# Side-chain edits in a minibinder against a Cytophagales antitoxin domain

The target was a Cytophagales protein containing an antitoxin Xre/MbcA/ParS-like toxin-binding domain. Its site combined hydrophobic side chains on helices with charged residues on the same helices and on nearby loops.

Target sequence: MATISQPPAQGSSPASARRRVTQPAGPAKTAYQPQRATSFAIIEQAQKGVPTQQVDQLAELLGISFKEMAIVLQVAERTLHRFRSEGQLDQQTSERLLLLENLTAHGLLVFDGRAEALADWLRYPLRELKGQAPLQWLNTISGFSLVDDVLTRIEYGVYS

Starting sequence of the 70-residue binder: MTLKEMYEKAMSANPGLTPMEKVRVFREGLRKRKDESPSFKRVHFALLDVLADPTPENFEAFAEAVKAAD

Predicted complex (target, then binder):
Amino acid sequence: MATISQPPAQGSSPASARRRVTQPAGPAKTAYQPQRATSFAIIEQAQKGVPTQQVDQLAELLGISFKEMAIVLQVAERTLHRFRSEGQLDQQTSERLLLLENLTAHGLLVFDGRAEALADWLRYPLRELKGQAPLQWLNTISGFSLVDDVLTRIEYGVYS
Amino acid sequence: MTLKEMYEKAMSANPGLTPMEKVRVFREGLRKRKDESPSFKRVHFALLDVLADPTPENFEAFAEAVKAAD
């Protein structure tokens, strides 16, 4: 079920008139990799609207359910289903997804690229988060900053 | 070496190291392991909690996670 991002043509091979297999599908290891982004980049991408496919990619990476993703994105599950059929998120939902993506990129850095460890950590209760898991705080915009600050402290230690 | 042995070695390190420096030594040991067991994860996350917030409670939780490992 791997999707092909950009087939240059419809099918092919060097066999002259043979239909080119332009479905160079293949599950390459070019899987989705979240990247840190500036606030300007996040704003610009949100204004364009993010493809709904990125919701599924990020949910899979972080091991969160559709219901949990709807909570993070602050939309009803019905609305998120509608976005799937439309293929594109609105501006506010796009921005929240991009904030989550940015946080995920930071978390992967802290966890040496180990997505499963990051996913498990997101469900691990922390005393500094009032005994709640990081994931439980991501239902607010301030929660993204709160969790990102924890990652920064892990990365660099408490600044002194 | 076991997590408990690694903990004891790091915490018994040179008296010139601060508690946080000892914790960082232990973390480097964890980063070299390819272990995904539940006890490893509990020790790892308790350690990260100390790194993020070095309170006596978090140090105690870290020590308890190591003691409960294995």

Initially, the binder's third helix lay against target Phe111, Trp121, Tyr124 and Ile154, while binder Arg31 and Lys41 formed salt bridges with target Asp112 and Asp120, respectively. All structures and binding effects were computed, not measured. Each step edited the working design, the best binder up to that point; edited residues are the binder's, and their contact partners the target's.

## Arg27Gln/Arg31His/Arg42Ile/Glu57Met

Of the four residues replaced, Arg31 paired with target Asp112, while the others only grazed the target. For these edits, the model expected binding to fall sharply. It found no reliable pose. Losing the salt bridge may have mattered, but its effect was not isolated.

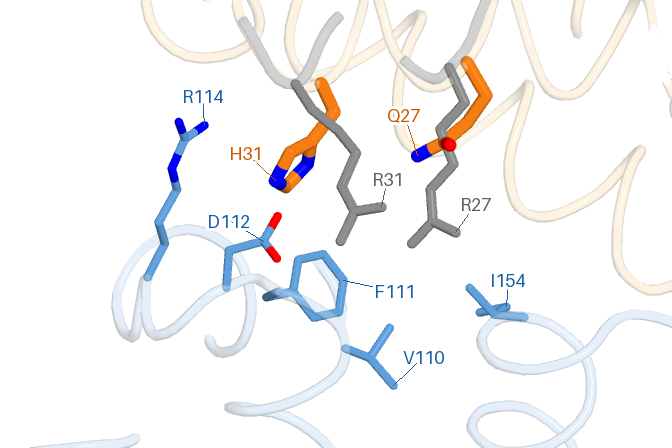
Arg31His and Arg27Gln laid onto the earlier pose near target Val110, Asp112 and Ile154, with old side chains gray, new ones orange and target residues blue. Only one of the repeated predictions is pictured each time, with dashes for its possible hydrogen bonds; a bond that most other predictions lack is treated as absent in the text.

## Phe45Trp

Phe45 sat among target Phe111, Asp120, Trp121 and Tyr124. With tryptophan there, the binder was predicted to hold on far more loosely than the working design did. The complex could not be modelled confidently, perhaps because the double ring was too large for this pocket.

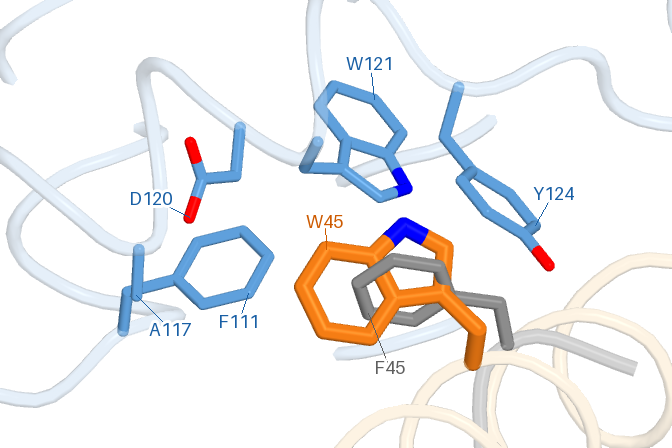
Phe45Trp among target Phe111, Asp120, Trp121 and Tyr124.

## Ala52Gln

Ala52 made a backbone hydrogen bond to target Arg153. After the change to glutamine, the predicted affinity was much lower. No dependable pose emerged. Since glutamine offers the same backbone, its longer side chain was the likely problem.

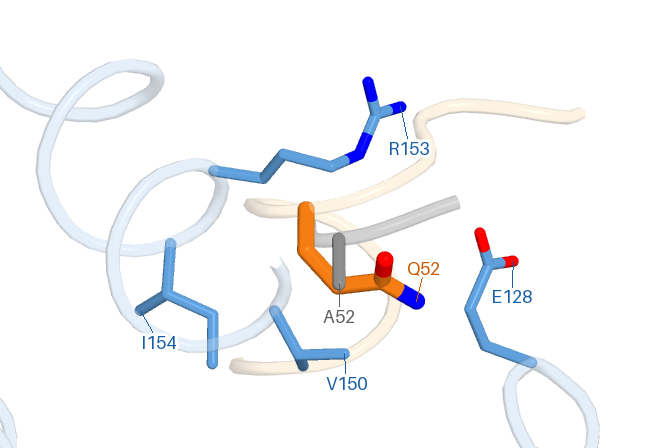
Ala52Gln near target Glu128, Val150, Arg153 and Ile154.

## Leu48Phe

Leu48 rested against target Phe111 and Ile154. For phenylalanine, the model expected binding to rise greatly, and the edit entered the working design. The ring kept both partners and reached target Val110, probably filling the hydrophobic patch more completely. Binder Leu30 and Arg33 also gained backbone hydrogen bonds to target Arg114.

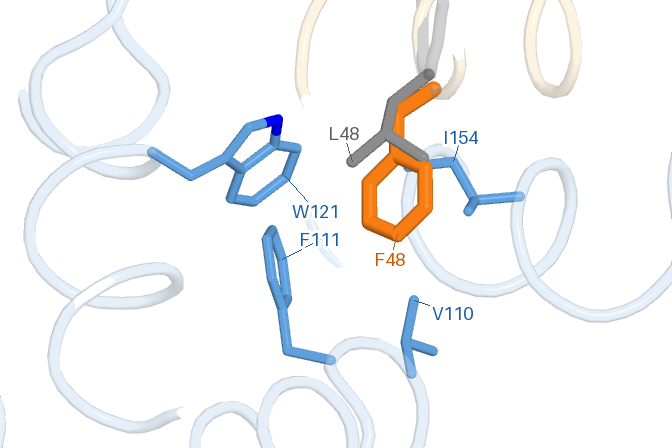
Leu48Phe beside target Val110, Phe111, Trp121 and Ile154.

## Phe48Trp

The new Phe48, spanning target Val110, Phe111 and Ile154, became tryptophan. The modelled binder held on far more loosely than the working design did. Its placement was uncertain, suggesting that tryptophan exceeded the available space.

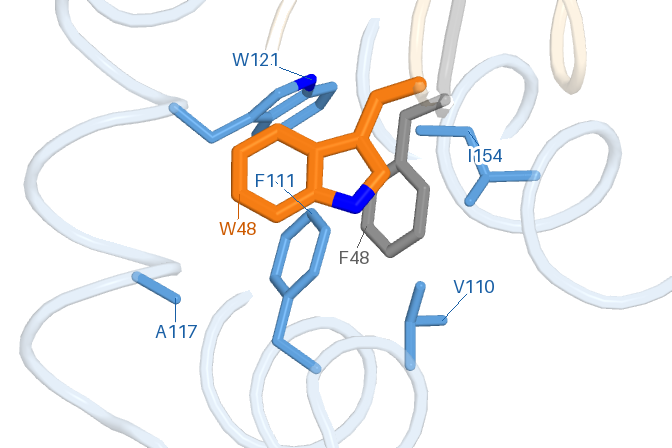
Phe48Trp near target Val110, Phe111, Trp121 and Ile154.

## Phe45Tyr

This edit added a hydroxyl to the ring lodged among target Phe111, Asp120, Trp121 and Tyr124. Afterwards, the computed affinity was much lower. Tyrosine kept the aromatic partners but lost Asp120, and binder Leu30, Asp35 and Phe40 lost contact with target Arg114. The pocket apparently tolerated little added bulk.

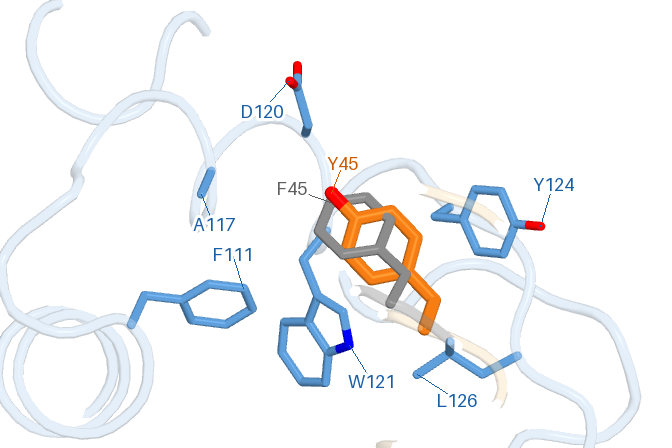
Phe45Tyr among target Phe111, Asp120, Trp121 and Tyr124.

## His44Glu

His44 lay against target Phe111. For glutamate, the model expected binding to rise, and the edit was carried forward. Glu44 preserved that contact and added a salt bridge to target Arg114. This charge pair probably outweighed the loss of the backbone hydrogen bonds from binder Leu30 and Arg33 to the same arginine.

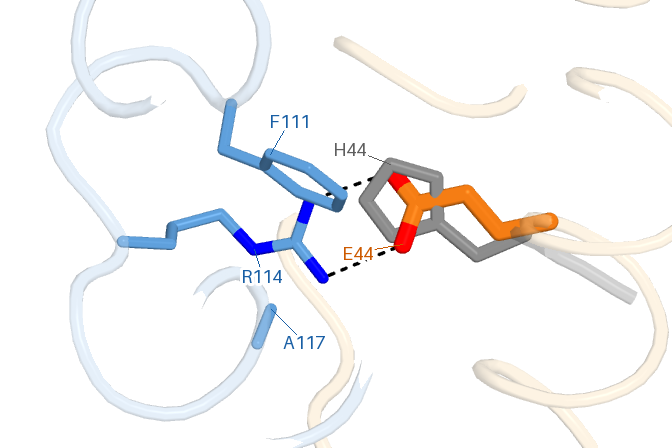
His44Glu beside target Phe111, Arg114 and Ala117.

## Arg27Met/Phe40Tyr/Ala46Ser/Glu57Lys

Arg27 now hydrogen-bonded to the backbone of target Val110 and Ile154; the other three residues made only glancing contact. After these edits, the binder was predicted to hold on more loosely than the working design did. Met27 leaned on target Val158 instead, and binder Pro54 lost its contact there. No single edit could be blamed.

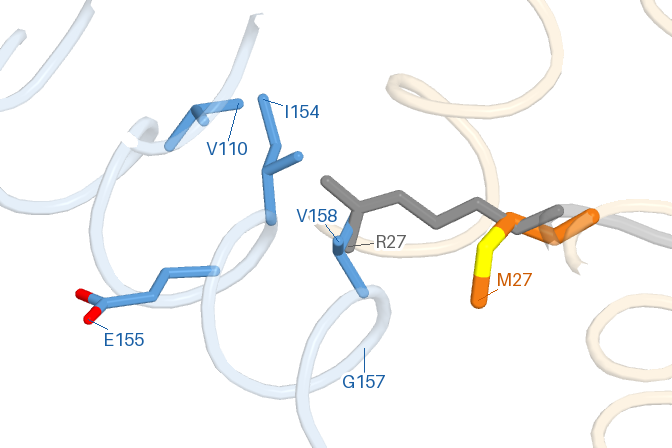
Arg27Met near target Val110, Ile154 and Val158.

## Arg27Lys/Glu36Ala/Phe45Leu/Leu51Tyr

Arg27 bonded to the target backbone, Glu36 paired with Arg114, Phe45 filled the aromatic pocket, and Leu51 touched Ile154. With all four replaced, the predicted affinity was far lower. No convincing pose remained. Removing the Phe45 ring was a plausible but unisolated cause.

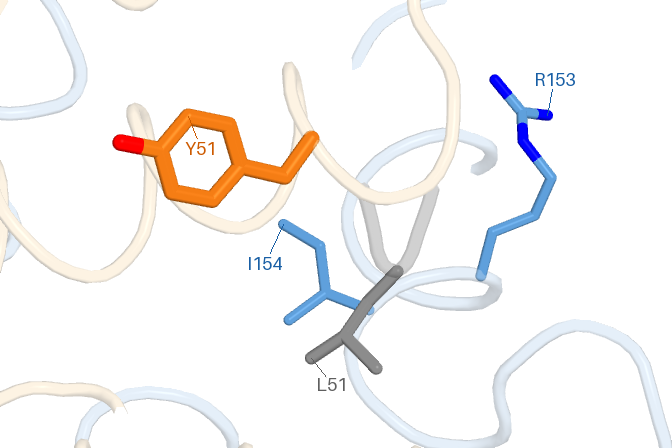
Leu51Tyr laid onto the earlier pose beside target Arg153 and Ile154.

## Arg24Ala

Arg24 leaned on target Tyr159. For alanine, the model expected binding to hold, and the working design stayed unchanged. Ala24 touched target Val158, while binder Pro54 lost that contact. The long side chain appeared dispensable in this setting.

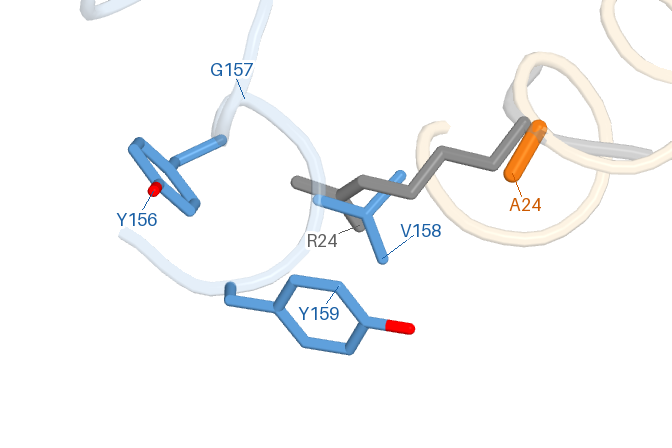
Arg24Ala near target Tyr156, Val158 and Tyr159.

## Lys9Glu

Lys9, on the first helix, had no lasting contact with the target. With its charge reversed, the modelled binder held on about as tightly as the working design did. Glutamate also found no partner, which likely explains the result, and was not kept.

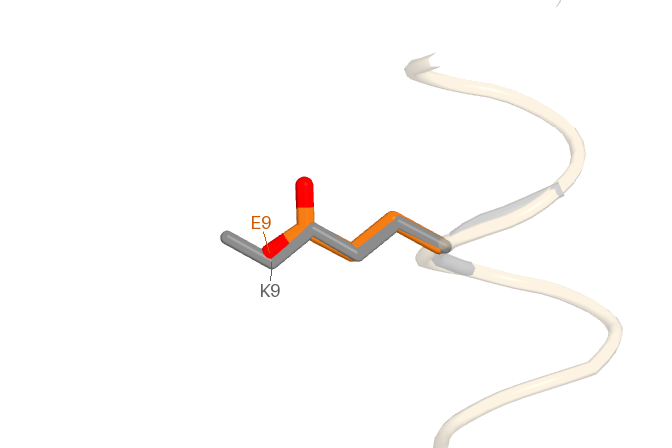
Lys9Glu, with the old binder laid onto the new pose and no target residue close enough to draw.

## Ala13Gly/Val23Ala/Ser39Ala/Asp49Ser

Asp49 brushed target Tyr124, Leu126 and Arg127; the other three residues had no steady partners. After these edits, the predicted affinity was higher, and all four were retained. Ser49 hydrogen-bonded to target Glu128, the charge of binder Asp53 no longer sat close to that glutamate's, and binder Arg24 gained hydrogen bonds to the backbone of target Arg153 and Ile154. Reduced repulsion near Glu128 was a reasonable explanation, although Asp49Ser was never tested alone.

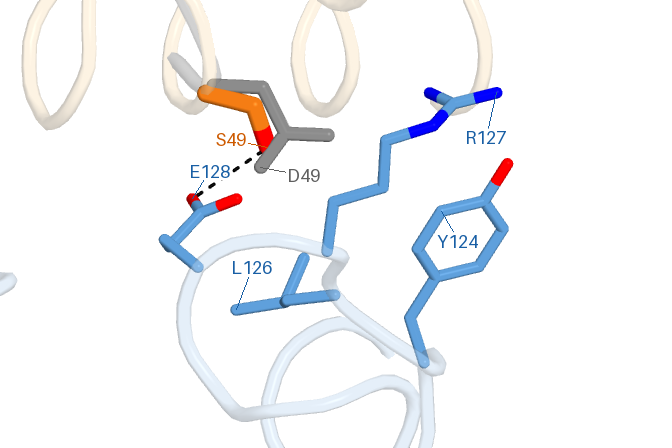
Asp49Ser beside target Tyr124, Leu126, Arg127 and Glu128.

## Glu36Arg

Glu36, in a binder loop, formed a salt bridge with target Arg114. For arginine, the model expected binding to stay level, and the edit was not adopted. Arg36 lay against Arg114 despite their like charges, suggesting that this loop's salt bridge contributed little.

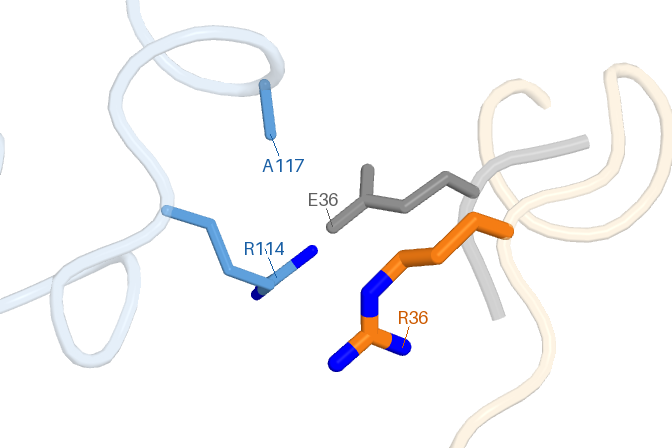
Glu36Arg near target Arg114 and Ala117.

## Leu51Tyr

Leu51 rested on target Ile154. With tyrosine, the binder was predicted to grip more loosely than the working design did. The ring met target Gly157 instead, and binder Arg24 and Arg27 lost hydrogen bonds to the target backbone. Leucine probably fitted Ile154 better than the bulkier ring could.

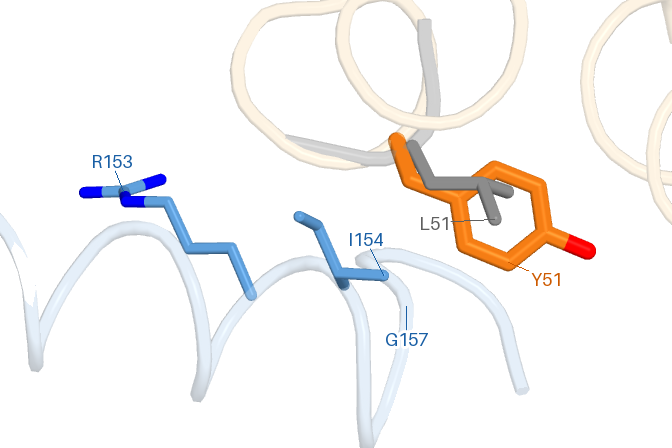
Leu51Tyr beside target Arg153, Ile154 and Gly157.

## Arg24Tyr/Arg42Leu/Phe48Leu/Leu51Tyr

Arg24 bonded to the backbone of target Arg153, Ile154 and Tyr156, Arg42 had no stable partner, and Phe48 and Leu51 covered the patch around Ile154. After the four replacements, the computed affinity was lower. Both tyrosines reached target Val158 and Leu42 met Tyr124, but Leu48 lacked the Val110 contact. The decline agreed with the single edits at positions 48 and 51, though their shares could not be separated.

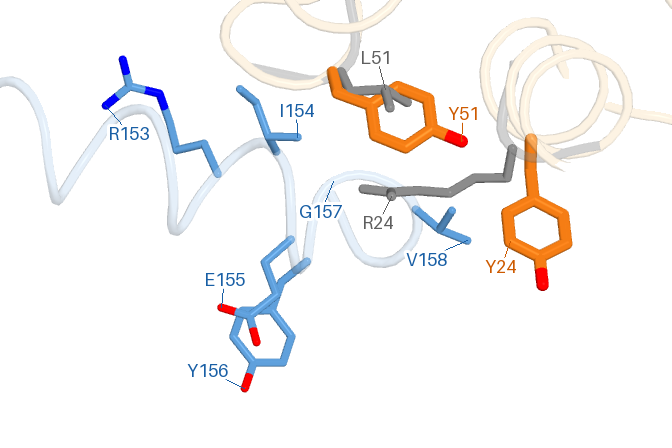
Arg24Tyr and Leu51Tyr near target Arg153, Ile154, Tyr156 and Val158.

## Arg27Glu

Arg27 donated hydrogen bonds to the backbone of target Val110 and Ile154. For glutamate, the model expected binding to hold, and the working design kept arginine. Glu27 only skimmed Ile154, but binder Arg31 bonded to the Val110 backbone, possibly compensating.

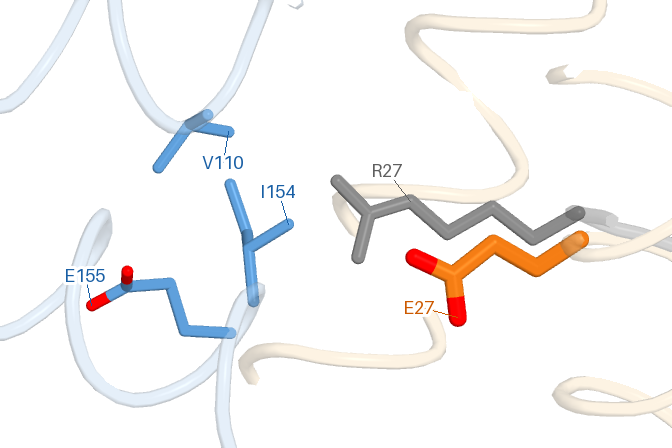
Arg27Glu near target Val110, Ile154 and Glu155.

## Phe48Trp in the updated design

Phe48 still contacted target Val110, Phe111 and Ile154 when tryptophan was tried again. The modelled binder held on far more loosely than the working design did. Trp48 reached target Trp121 but lost Val110, while binder Arg24 lost hydrogen bonds and binder Glu36 its salt bridge. The larger ring seemed to disturb the surrounding interface.

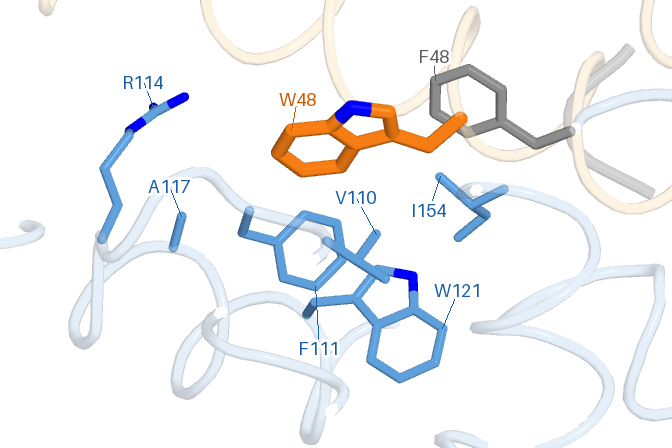
Phe48Trp among target Val110, Phe111, Trp121 and Ile154.

## Ala61Glu

Ala61, on the fourth helix, scarcely reached target Arg127. With glutamate, the predicted affinity was about the same, and the edit was set aside. Glu61 grazed target Tyr124 and Arg127 without forming a salt bridge, probably lying too far out to matter.

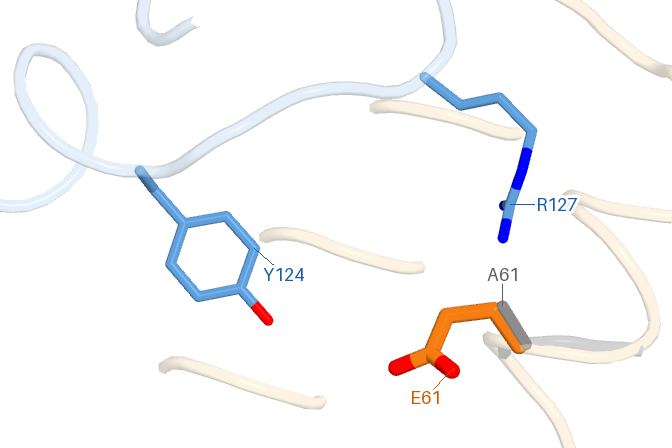
Ala61Glu near target Tyr124 and Arg127.

## Arg27Trp

This step replaced the arginine bonded to the backbone of target Val110 and Ile154. For tryptophan, the model expected little change in binding, and the working design stood. Trp27 settled against Ile154, perhaps trading hydrogen bonds for nonpolar contact of similar value.

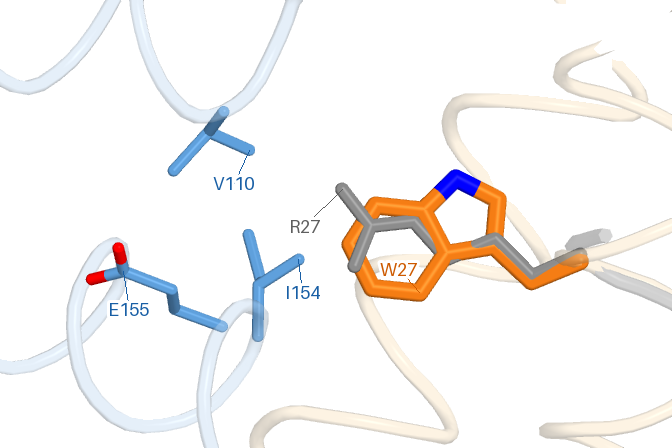
Arg27Trp near target Val110, Ile154 and Glu155.

## The resulting design and the target's preferences

The best design carried Ala13Gly/Val23Ala/Ser39Ala/His44Glu/Leu48Phe/Asp49Ser. It was predicted to bind far better than the starting binder, through a confidently modelled interface.

Final sequence: MTLKEMYEKAMSGNPGLTPMEKARVFREGLRKRKDESPAFKRVEFALFSVLADPTPENFEAFAEAVKAAD

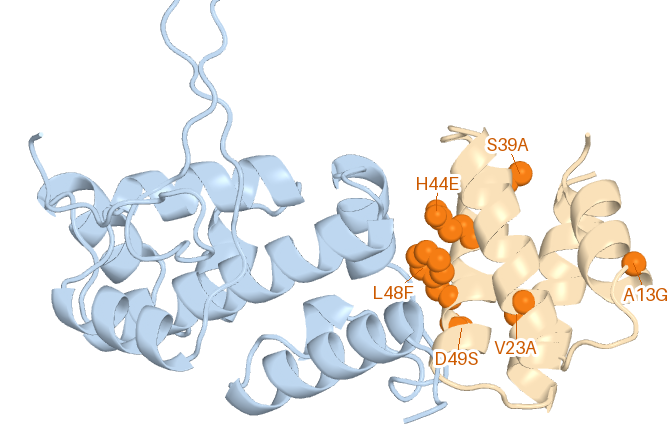
The whole final complex, with the target pale blue, the binder pale orange and side chains that differ from the start as orange spheres.

The predictions favored a closely fitted hydrophobic face on the binder's third helix: phenylalanine at 45 among target Phe111, Trp121 and Tyr124, phenylalanine at 48 across Val110, Phe111 and Ile154, and leucine at 51 against Ile154. Around it, they favored glutamate at 44 opposite target Arg114 and, less certainly, a small neutral hydrogen-bonding residue at 49 beside target Glu128. The salt bridges of binder Arg31 and Lys41 persisted but were never tested individually.

Binder positions 9, 24, 27, 36 and 61 tolerated the single edits tried, even where polar contacts disappeared. What the predictions disfavored was excess bulk on the third helix: tryptophan at 45 or 48, tyrosine at 45 or 51, and glutamine in place of the small Ala52.